Substitutions in a minibinder designed against a PemK/MazF family toxin

The site on this target, a bacterial PemK/MazF family toxin from a type II toxin-antitoxin system, mixes acidic side chains with exposed hydrophobic ones. A binder must cover the nonpolar patches without stripping water from carboxylates that it cannot then pair. No binding has been measured; all structures and effects described here come from computational prediction.

Target sequence: MNRGDIYRHKFKEPDKTRPVLILTRNEAIPELNAVTVIPTTTTIRDVLSQVILTEDDGVEENCVLNLDWIQTVPKNKLGSYVTHLSDERMQEVFEAIKFAFGFDK

Starting minibinder: GLAERVARILAEKAEELLRLNAEELRELIREYERRAPESEEAAFIAYILRQLYRRVKVRPGAERLSERDIRFALRLIKYLAVLEEAARRR

Structure prediction before any mutation:
Amino acid sequence: MNRGDIYRHKFKEPDKTRPVLILTRNEAIPELNAVTVIPTTTTIRDVLSQVILTEDDGVEENCVLNLDWIQTVPKNKLGSYVTHLSDERMQEVFEAIKFAFGFDK
Amino acid sequence: GLAERVARILAEKAEELLRLNAEELRELIREYERRAPESEEAAFIAYILRQLYRRVKVRPGAERLSERDIRFALRLIKYLAVLEEAARRR
């Protein structure tokens, strides 16, 4: 498990499995019981805090990372591995994080 | 600067971009990507157009860009310019 990995995660009701992106830094992952993740959604909005994932990223269906929904998930609740984002795509995620938390101000 | 020039180009090409289907947009992106190693401007345009292409792909049934997508691109260009300026002041 590494930062930039996408795993399936089963959310509460309604019972939905969605891709989530691992955001926790690599050196912390072995030391923690839970990791910080960015969930996906199917609803696009006109906000710079979203990052669109496509099949070119290795996801089965197009979806949108929503940086406004960053949350913590126990490592033992994560499902199967899906893909790993390239460094270029992770840079786009970091730019969206800066927007979501107001670091541009 | 670069962001202002790219914003102007996007605005000038808006009507043309709105008429392109997804395949035509993808081919335009490839044209700019071929020039990117030699042109900072082409690289930035390719990046912006790639974001727009993803916006089309993610919407079920969408075949082309809308005016909303063009407005989003202009906001993105402005935001990236702000991030670059902040990085220089570091």
């Amino acid at each position: 498990m590494n930062r930039g990995d996408i795993y399936r995660h089963k959310f509460k009701e309604p019972d939905k499995t969605r891709p989530v992106l691992i955001l926790t830094r690599n050196e912390a992952i072995p030391e923690l019981n839970a990791v910080t993740v960015i969930p996906t959604t199917t609803t696009i909005r006109d906000v710079l805090s979203q990052v669109i994932l496509t099949e070119d990223d290795g996801v089965e269906e197009n979806c949108v990372l929503n940086l406004d929904w960053i949350q913590t998930v126990p490592k033992n609740k994560l499902g199967s591995y899906v893909t790993h984002l390239s460094d270029e795509r992770m840079q786009e995620v970091f730019e969206a994080i800066k927007f979501a938390f107001g670091f541009d101000k | 600067g670069l962001a202002e020039r790219v914003a102007r180009i996007l605005a000038e090409k808006a009507e043309e971009l709105l008429r392109l289907n997804a395949e035509e947009l993808r081919e335009l992106i490839r044209e700019y990507e071929r020039r990117a190693p030699e042109s900072e401007e082409a690289a930035f345009i390719a990046y912006i157009l790639r974001q727009l292409y993803r916006r089309v792909k993610v919407r079920p049934g969408a075949e082309r860009l809308s005016e909303r997508d063009i407005r989003f691109a202009l906001r993105l260009i402005k935001y990236l310019a702000v991030l670059e300026e902040a990085a220089r002041r570091r």

The starting binder presents helix 3 to the target's Ile44, Asp46, Ile52 and Glu92, and helix 4 to its Asp46, Leu48, Phe99 and Asp104. Every substitution is in the binder, and each design is compared with the baseline, the best design up to that point.

Design 1. Binding after Val58 to Asn, Phe72 to Tyr and Leu76 to Met is predicted to be much weaker. In the baseline, Val58 of helix 3 rests against the target's Ile44, Ile52 and Asn62, while Phe72 and Leu76 of helix 4 cover its Leu48. The variant has no reliable placement. Added polarity may suit these largely nonpolar contacts poorly, but no single substitution can be blamed.

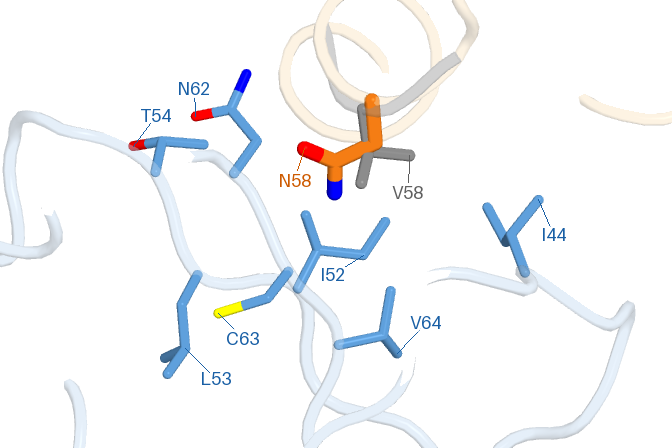
Val58 to Asn, overlaid on the baseline pose near target Ile44, Ile52 and Asn62, with the old side chain gray, the new one orange and target residues blue. Each close-up shows one of several predicted models, with close polar atoms joined by dashes; only those that persist from model to model count as bonds in the text.

Design 2. The prediction flags Arg54 to Gln with Arg55 to Tyr as probably far looser than the baseline. These helix 3 arginines form salt bridges with the target's Glu92 and Asp46, respectively, and both lie against its Ile52. Neutral replacements cannot supply that charge pairing, which may be why no dependable complex emerges.

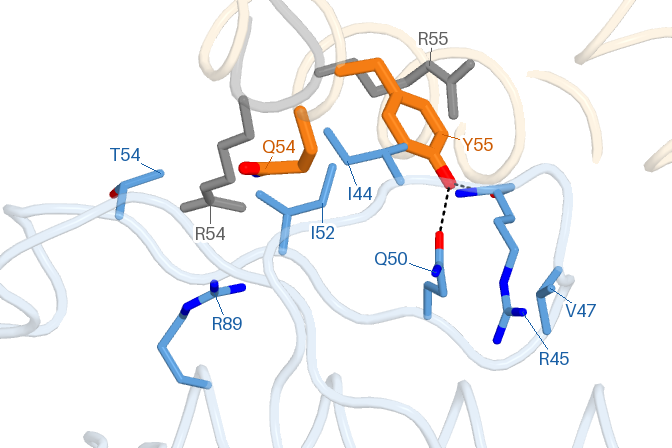
Arg54 to Gln and Arg55 to Tyr, with target Ile44, Ile52, Thr54 and Arg89.

Design 3. Here Lys57 to Val and Val58 to Leu sharply lower predicted binding. In the baseline, Lys57 makes a backbone hydrogen bond with the target's Asn62, beside the Val58 contact. The variant's position is uncertain, so crowding by the longer leucine and helix strain from the β-branched valine remain conjectures.

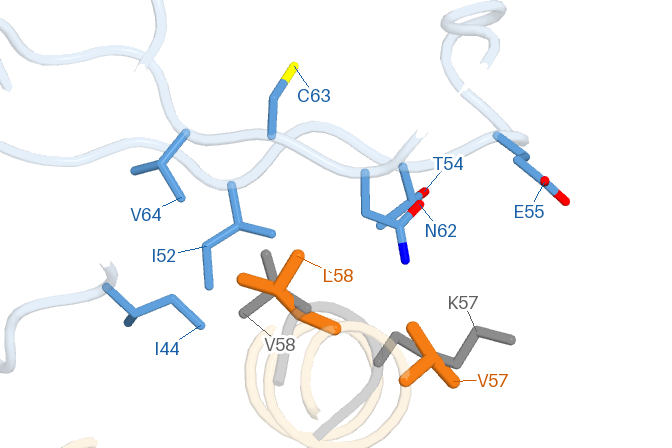
Lys57 to Val and Val58 to Leu, with target Ile44, Ile52 and Asn62.

Design 4. Binding after Tyr47 to His, Arg54 to Gln and Lys57 to Gly is computed to be much weaker, with no trustworthy binding mode. Binder residues 47 and 54 both meet the target's Glu92 in the baseline, and glycine may loosen helix 3 near its Asn62. The removal of Arg54 is shared with design 2, which implicates that salt bridge without isolating it.

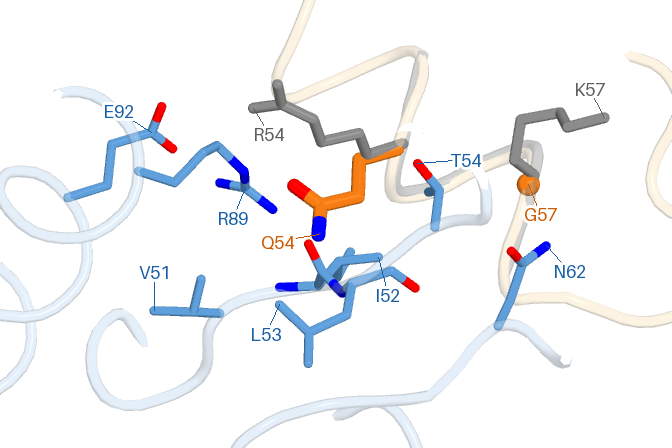
Arg54 to Gln and Lys57 to Gly, overlaid on the baseline pose near target Asn62, Arg89 and Glu92.

Design 5. The prediction marks Gln51 to Arg as probably tighter than the baseline. On helix 3, the glutamine hydrogen bonds to the target's Glu92, whereas the longer, cationic arginine forms salt bridges with both Glu92 and Glu95, a likely source of the gain. Binder Tyr47 and Leu80 also engage Glu95, and Lys57 pairs with target Asp56. This design becomes the baseline.

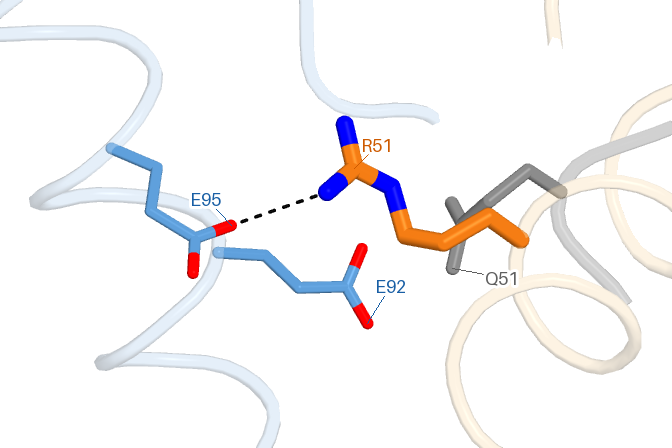
Gln51 to Arg, with target Glu92 and Glu95.

Design 6. Here Glu38 to Gly and Ile45 to Thr raise predicted binding. Position 38 lies in a loop and position 45 in helix 3, and neither touches the target consistently before or after. The contacts do not explain the improvement. Both substitutions are carried forward.

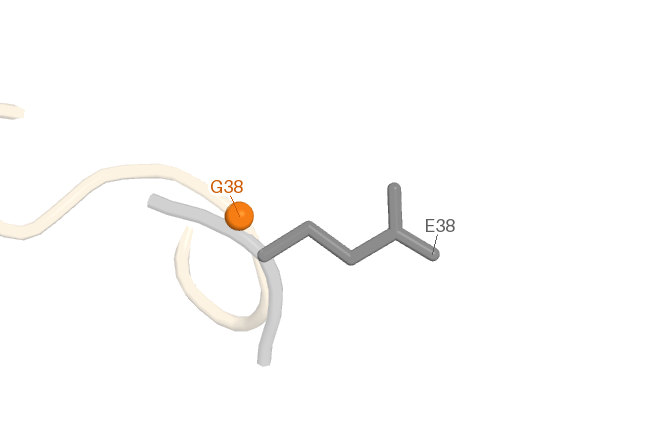
Glu38 to Gly, with no target residue close enough to draw.

Design 7. Binding after Asn21 to Thr, Val58 to Ala and Tyr79 to His is predicted to be stronger. Loop position 21 stays clear of the target, Ala58 retains only the contact with its Ile52, and Lys57 loses a salt bridge to its Glu55. On helix 4, His79 still lies against target Leu48 and Phe99, but hydrogen bonds to Asp104 instead of the backbone of Glu95 and Phe99. Binder Leu76, Leu80 and Leu83 now reach Phe99, perhaps because the smaller ring lets the helix settle closer. Credit cannot be divided, and all three substitutions enter the baseline.

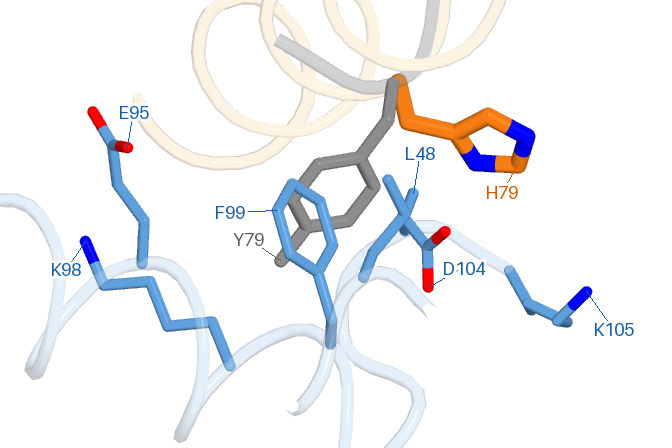
Tyr79 to His, with target Leu48, Glu95, Phe99 and Asp104.

Design 8. The prediction flags Ala43 to Gly, Val56 to Met and Ala73 to Ile as probably looser than the baseline. None of these positions, in helices 3 and 4, makes a persistent target contact. Elsewhere, the backbone hydrogen bond with target Asn62 passes from Lys57 to Ala58, and the binder gains contacts with Val47 and Glu88. These shifts offer no clear explanation.

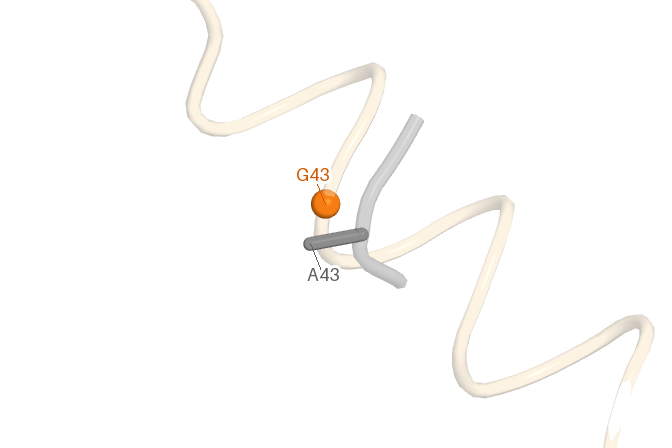
Ala43 to Gly, with no target residue within drawing range.

Design 9. Here Val82 to Thr lowers predicted binding. Both side chains lie against the target's Asp104, but the new hydroxyl makes no hydrogen bond to it. Binder Leu76 and Leu80 lose target Phe99, and Phe72 loses Asp46. A slight shift of helix 4 may be responsible, one that new contacts with the target's Glu88 and Glu95 do not offset.

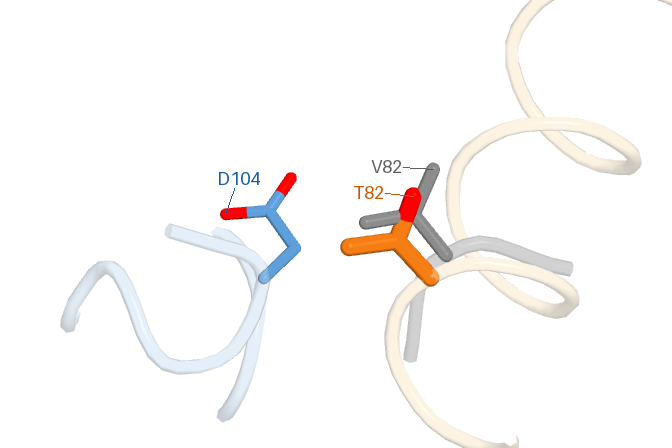
Val82 to Thr, with target Asp104.

Design 10. Binding after Ala43 to Gly and Arg71 to Ala is expected to be weaker. Neither position has a steady target partner, so the contacts are uninformative. Gly43, also present in design 8, may destabilize helix 3, and removing Arg71 from helix 4 may reduce attraction to the acidic site.

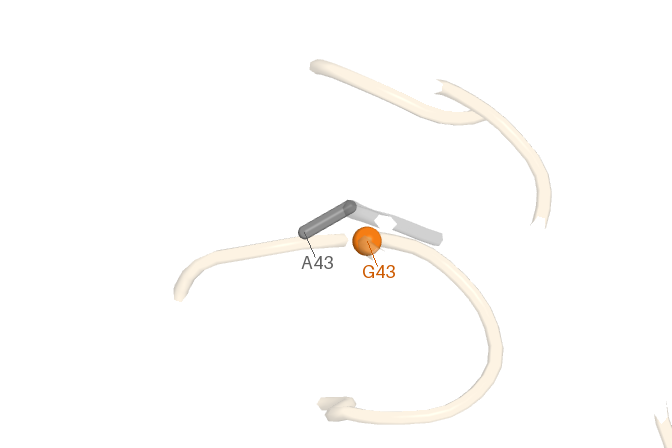
Ala43 to Gly, without any target residue near enough to show.

Design 11. The prediction marks Arg55 to Asn as probably far looser than the baseline. The arginine pairs with the target's Asp46 and lies along its Ile52, while the short, neutral asparagine only grazes them. Binder Arg59 forms a bridge to Asp46, but binder Asp69 brings a like charge near it, and Leu76, Leu80 and Leu83 all leave target Phe99. This single substitution suggests that Arg55 helps position the whole interface.

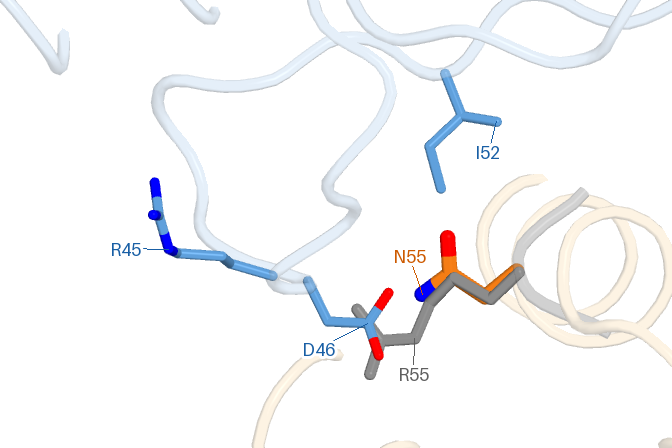
Arg55 to Asn, with target Arg45, Asp46 and Ile52.

Design 12. Here Arg75 to Lys keeps predicted binding about steady. The lysine, on helix 4, preserves the hydrogen bond to the backbone of target Asp46 and adds a contact with Leu48. Either long, cationic donor appears adequate, and the baseline keeps arginine.

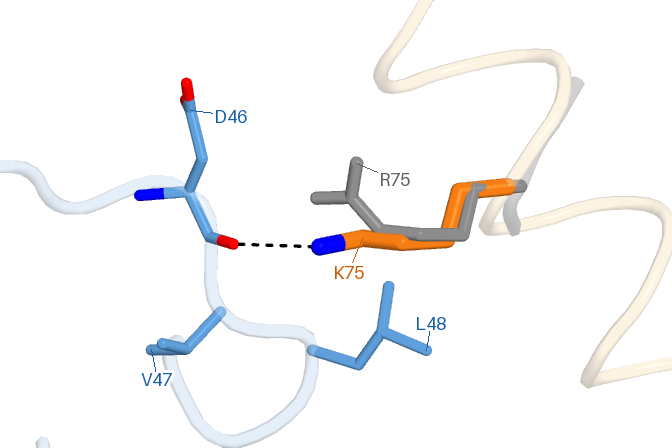
Arg75 to Lys, with target Asp46, Val47 and Leu48.

Design 13. Binding after Tyr47 to Phe, Arg55 to Lys and Ala58 to Val is computed to be much weaker. Phe47 lacks the hydroxyl that bonds to the target's Glu95. Lys55 keeps the Asp46 salt bridge, and Val58 regains target Ile44 and Asn62, yet Lys57 loses its bond to Asn62, and Leu76 and Leu80 part from target Phe99. The causes cannot be separated, but retaining a charge at position 55 is evidently not sufficient.

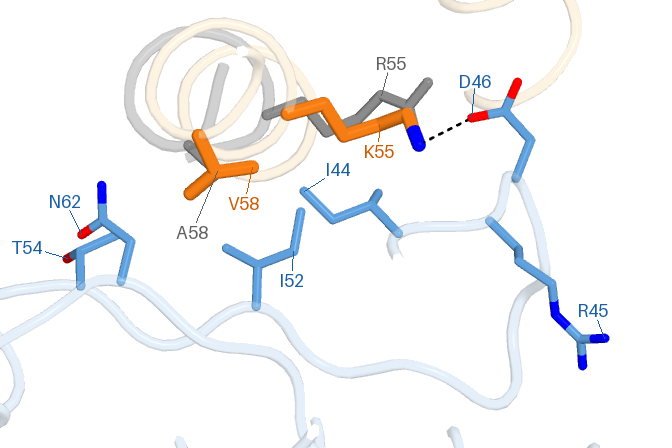
Arg55 to Lys and Ala58 to Val, with target Ile44, Asp46, Ile52 and Asn62.

Design 14. The prediction flags Lys13 to Arg, Ile48 to Met and Ala73 to Ile as probably tighter than the baseline. These positions, in helices 1, 3 and 4, make no lasting target contact. Binder Tyr47 gains target Glu88, but it also does so in designs 8 and 9, so the improvement is unexplained. All three substitutions are retained, including the Ile73 first seen in design 8.

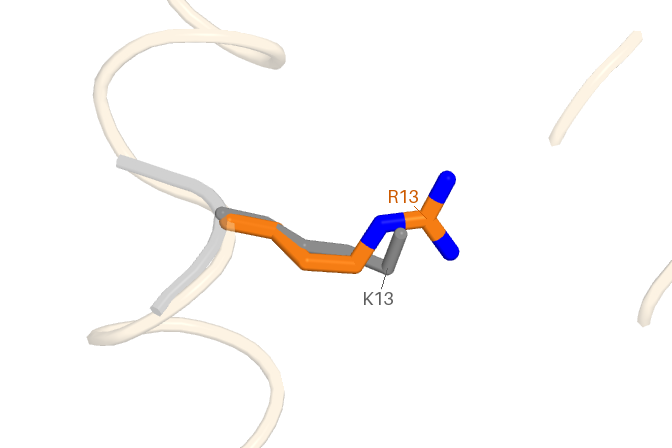
Lys13 to Arg, with no target residue close enough to draw.

Design 15. Here Tyr47 to Phe and Arg51 to Tyr greatly lower predicted binding, leaving no reliable docked structure. Together they remove the hydroxyl that bonds to target Glu95 and the charge that bridges Glu92 and Glu95. Aromatic rings are plausibly poor partners for this acidic stretch of target helix when those interactions are missing.

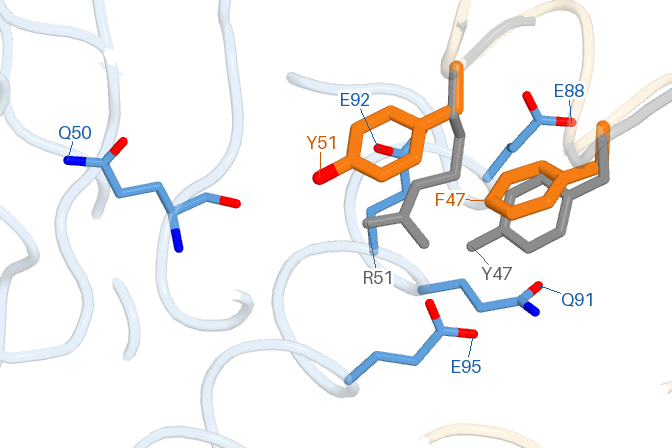
Tyr47 to Phe and Arg51 to Tyr, overlaid on the baseline pose near target Glu88, Glu92 and Glu95.

Design 16. Binding after Ala58 to Gly, Leu76 to Phe and His79 to Lys is predicted to be much weaker. Glycine removes the methyl that meets the target's Ile52, while the other two substitutions put a bulkier group and a charge against its Leu48 and Phe99. Any of these could disturb the fit, and the variant's placement is too uncertain to distinguish them.

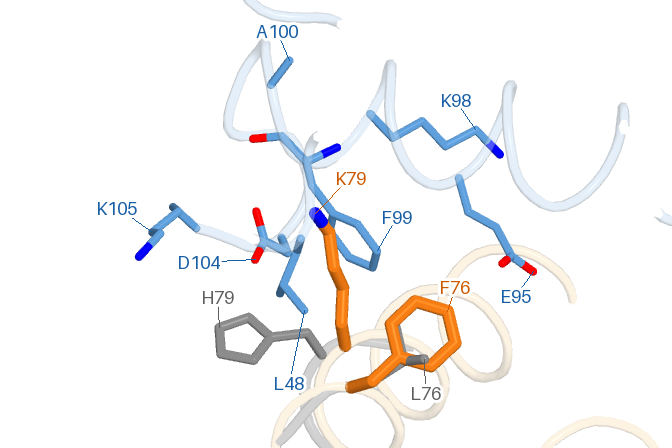
Leu76 to Phe and His79 to Lys, overlaid on the baseline pose near target Leu48, Phe99 and Asp104.

Design 14 is the best overall, combining its substitutions with those of designs 5, 6 and 7. Its interface is modelled with confidence, and its predicted binding is far stronger than that of the starting binder.

Final minibinder: GLAERVARILAERAEELLRLTAEELRELIREYERRAPGSEEAAFTAYMLRRLYRRVKARPGAERLSERDIRFILRLIKHLAVLEEAARRR

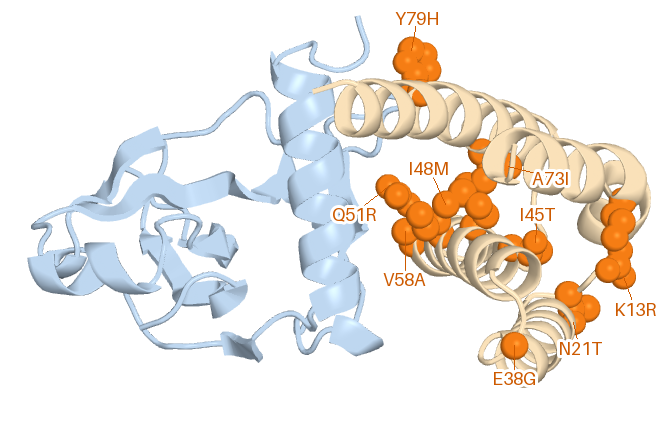
The final complex, with the target pale blue, the binder pale orange and side chains that differ from the start as orange spheres.

The predictions favor a binder that pairs long cationic side chains with the target's carboxylates. Arg51 bridges target Glu92 and Glu95, and Arg55 holds Asp46; these two have the support of single substitutions. In the final model, binder Arg50, Arg54 and Arg68 also pair with Glu88, Glu92 and Asp46, respectively, and Tyr47 donates a hydrogen bond to Glu95. Position 75 accepts arginine or lysine.

They also favor close nonpolar coverage of the target's Leu48 and Phe99 by binder Phe72, Leu76, Leu80 and Leu83, with His79 and Val82 beside target Asp104 and a small Ala58 against target Ile52. The predictions disfavor a short neutral residue at binder position 55, threonine at 82, and changes that pull helix 4 away from Phe99. On the weaker evidence of combined substitutions, they also discourage neutralizing Arg54, removing the Tyr47 hydroxyl and placing glycine in helix 3.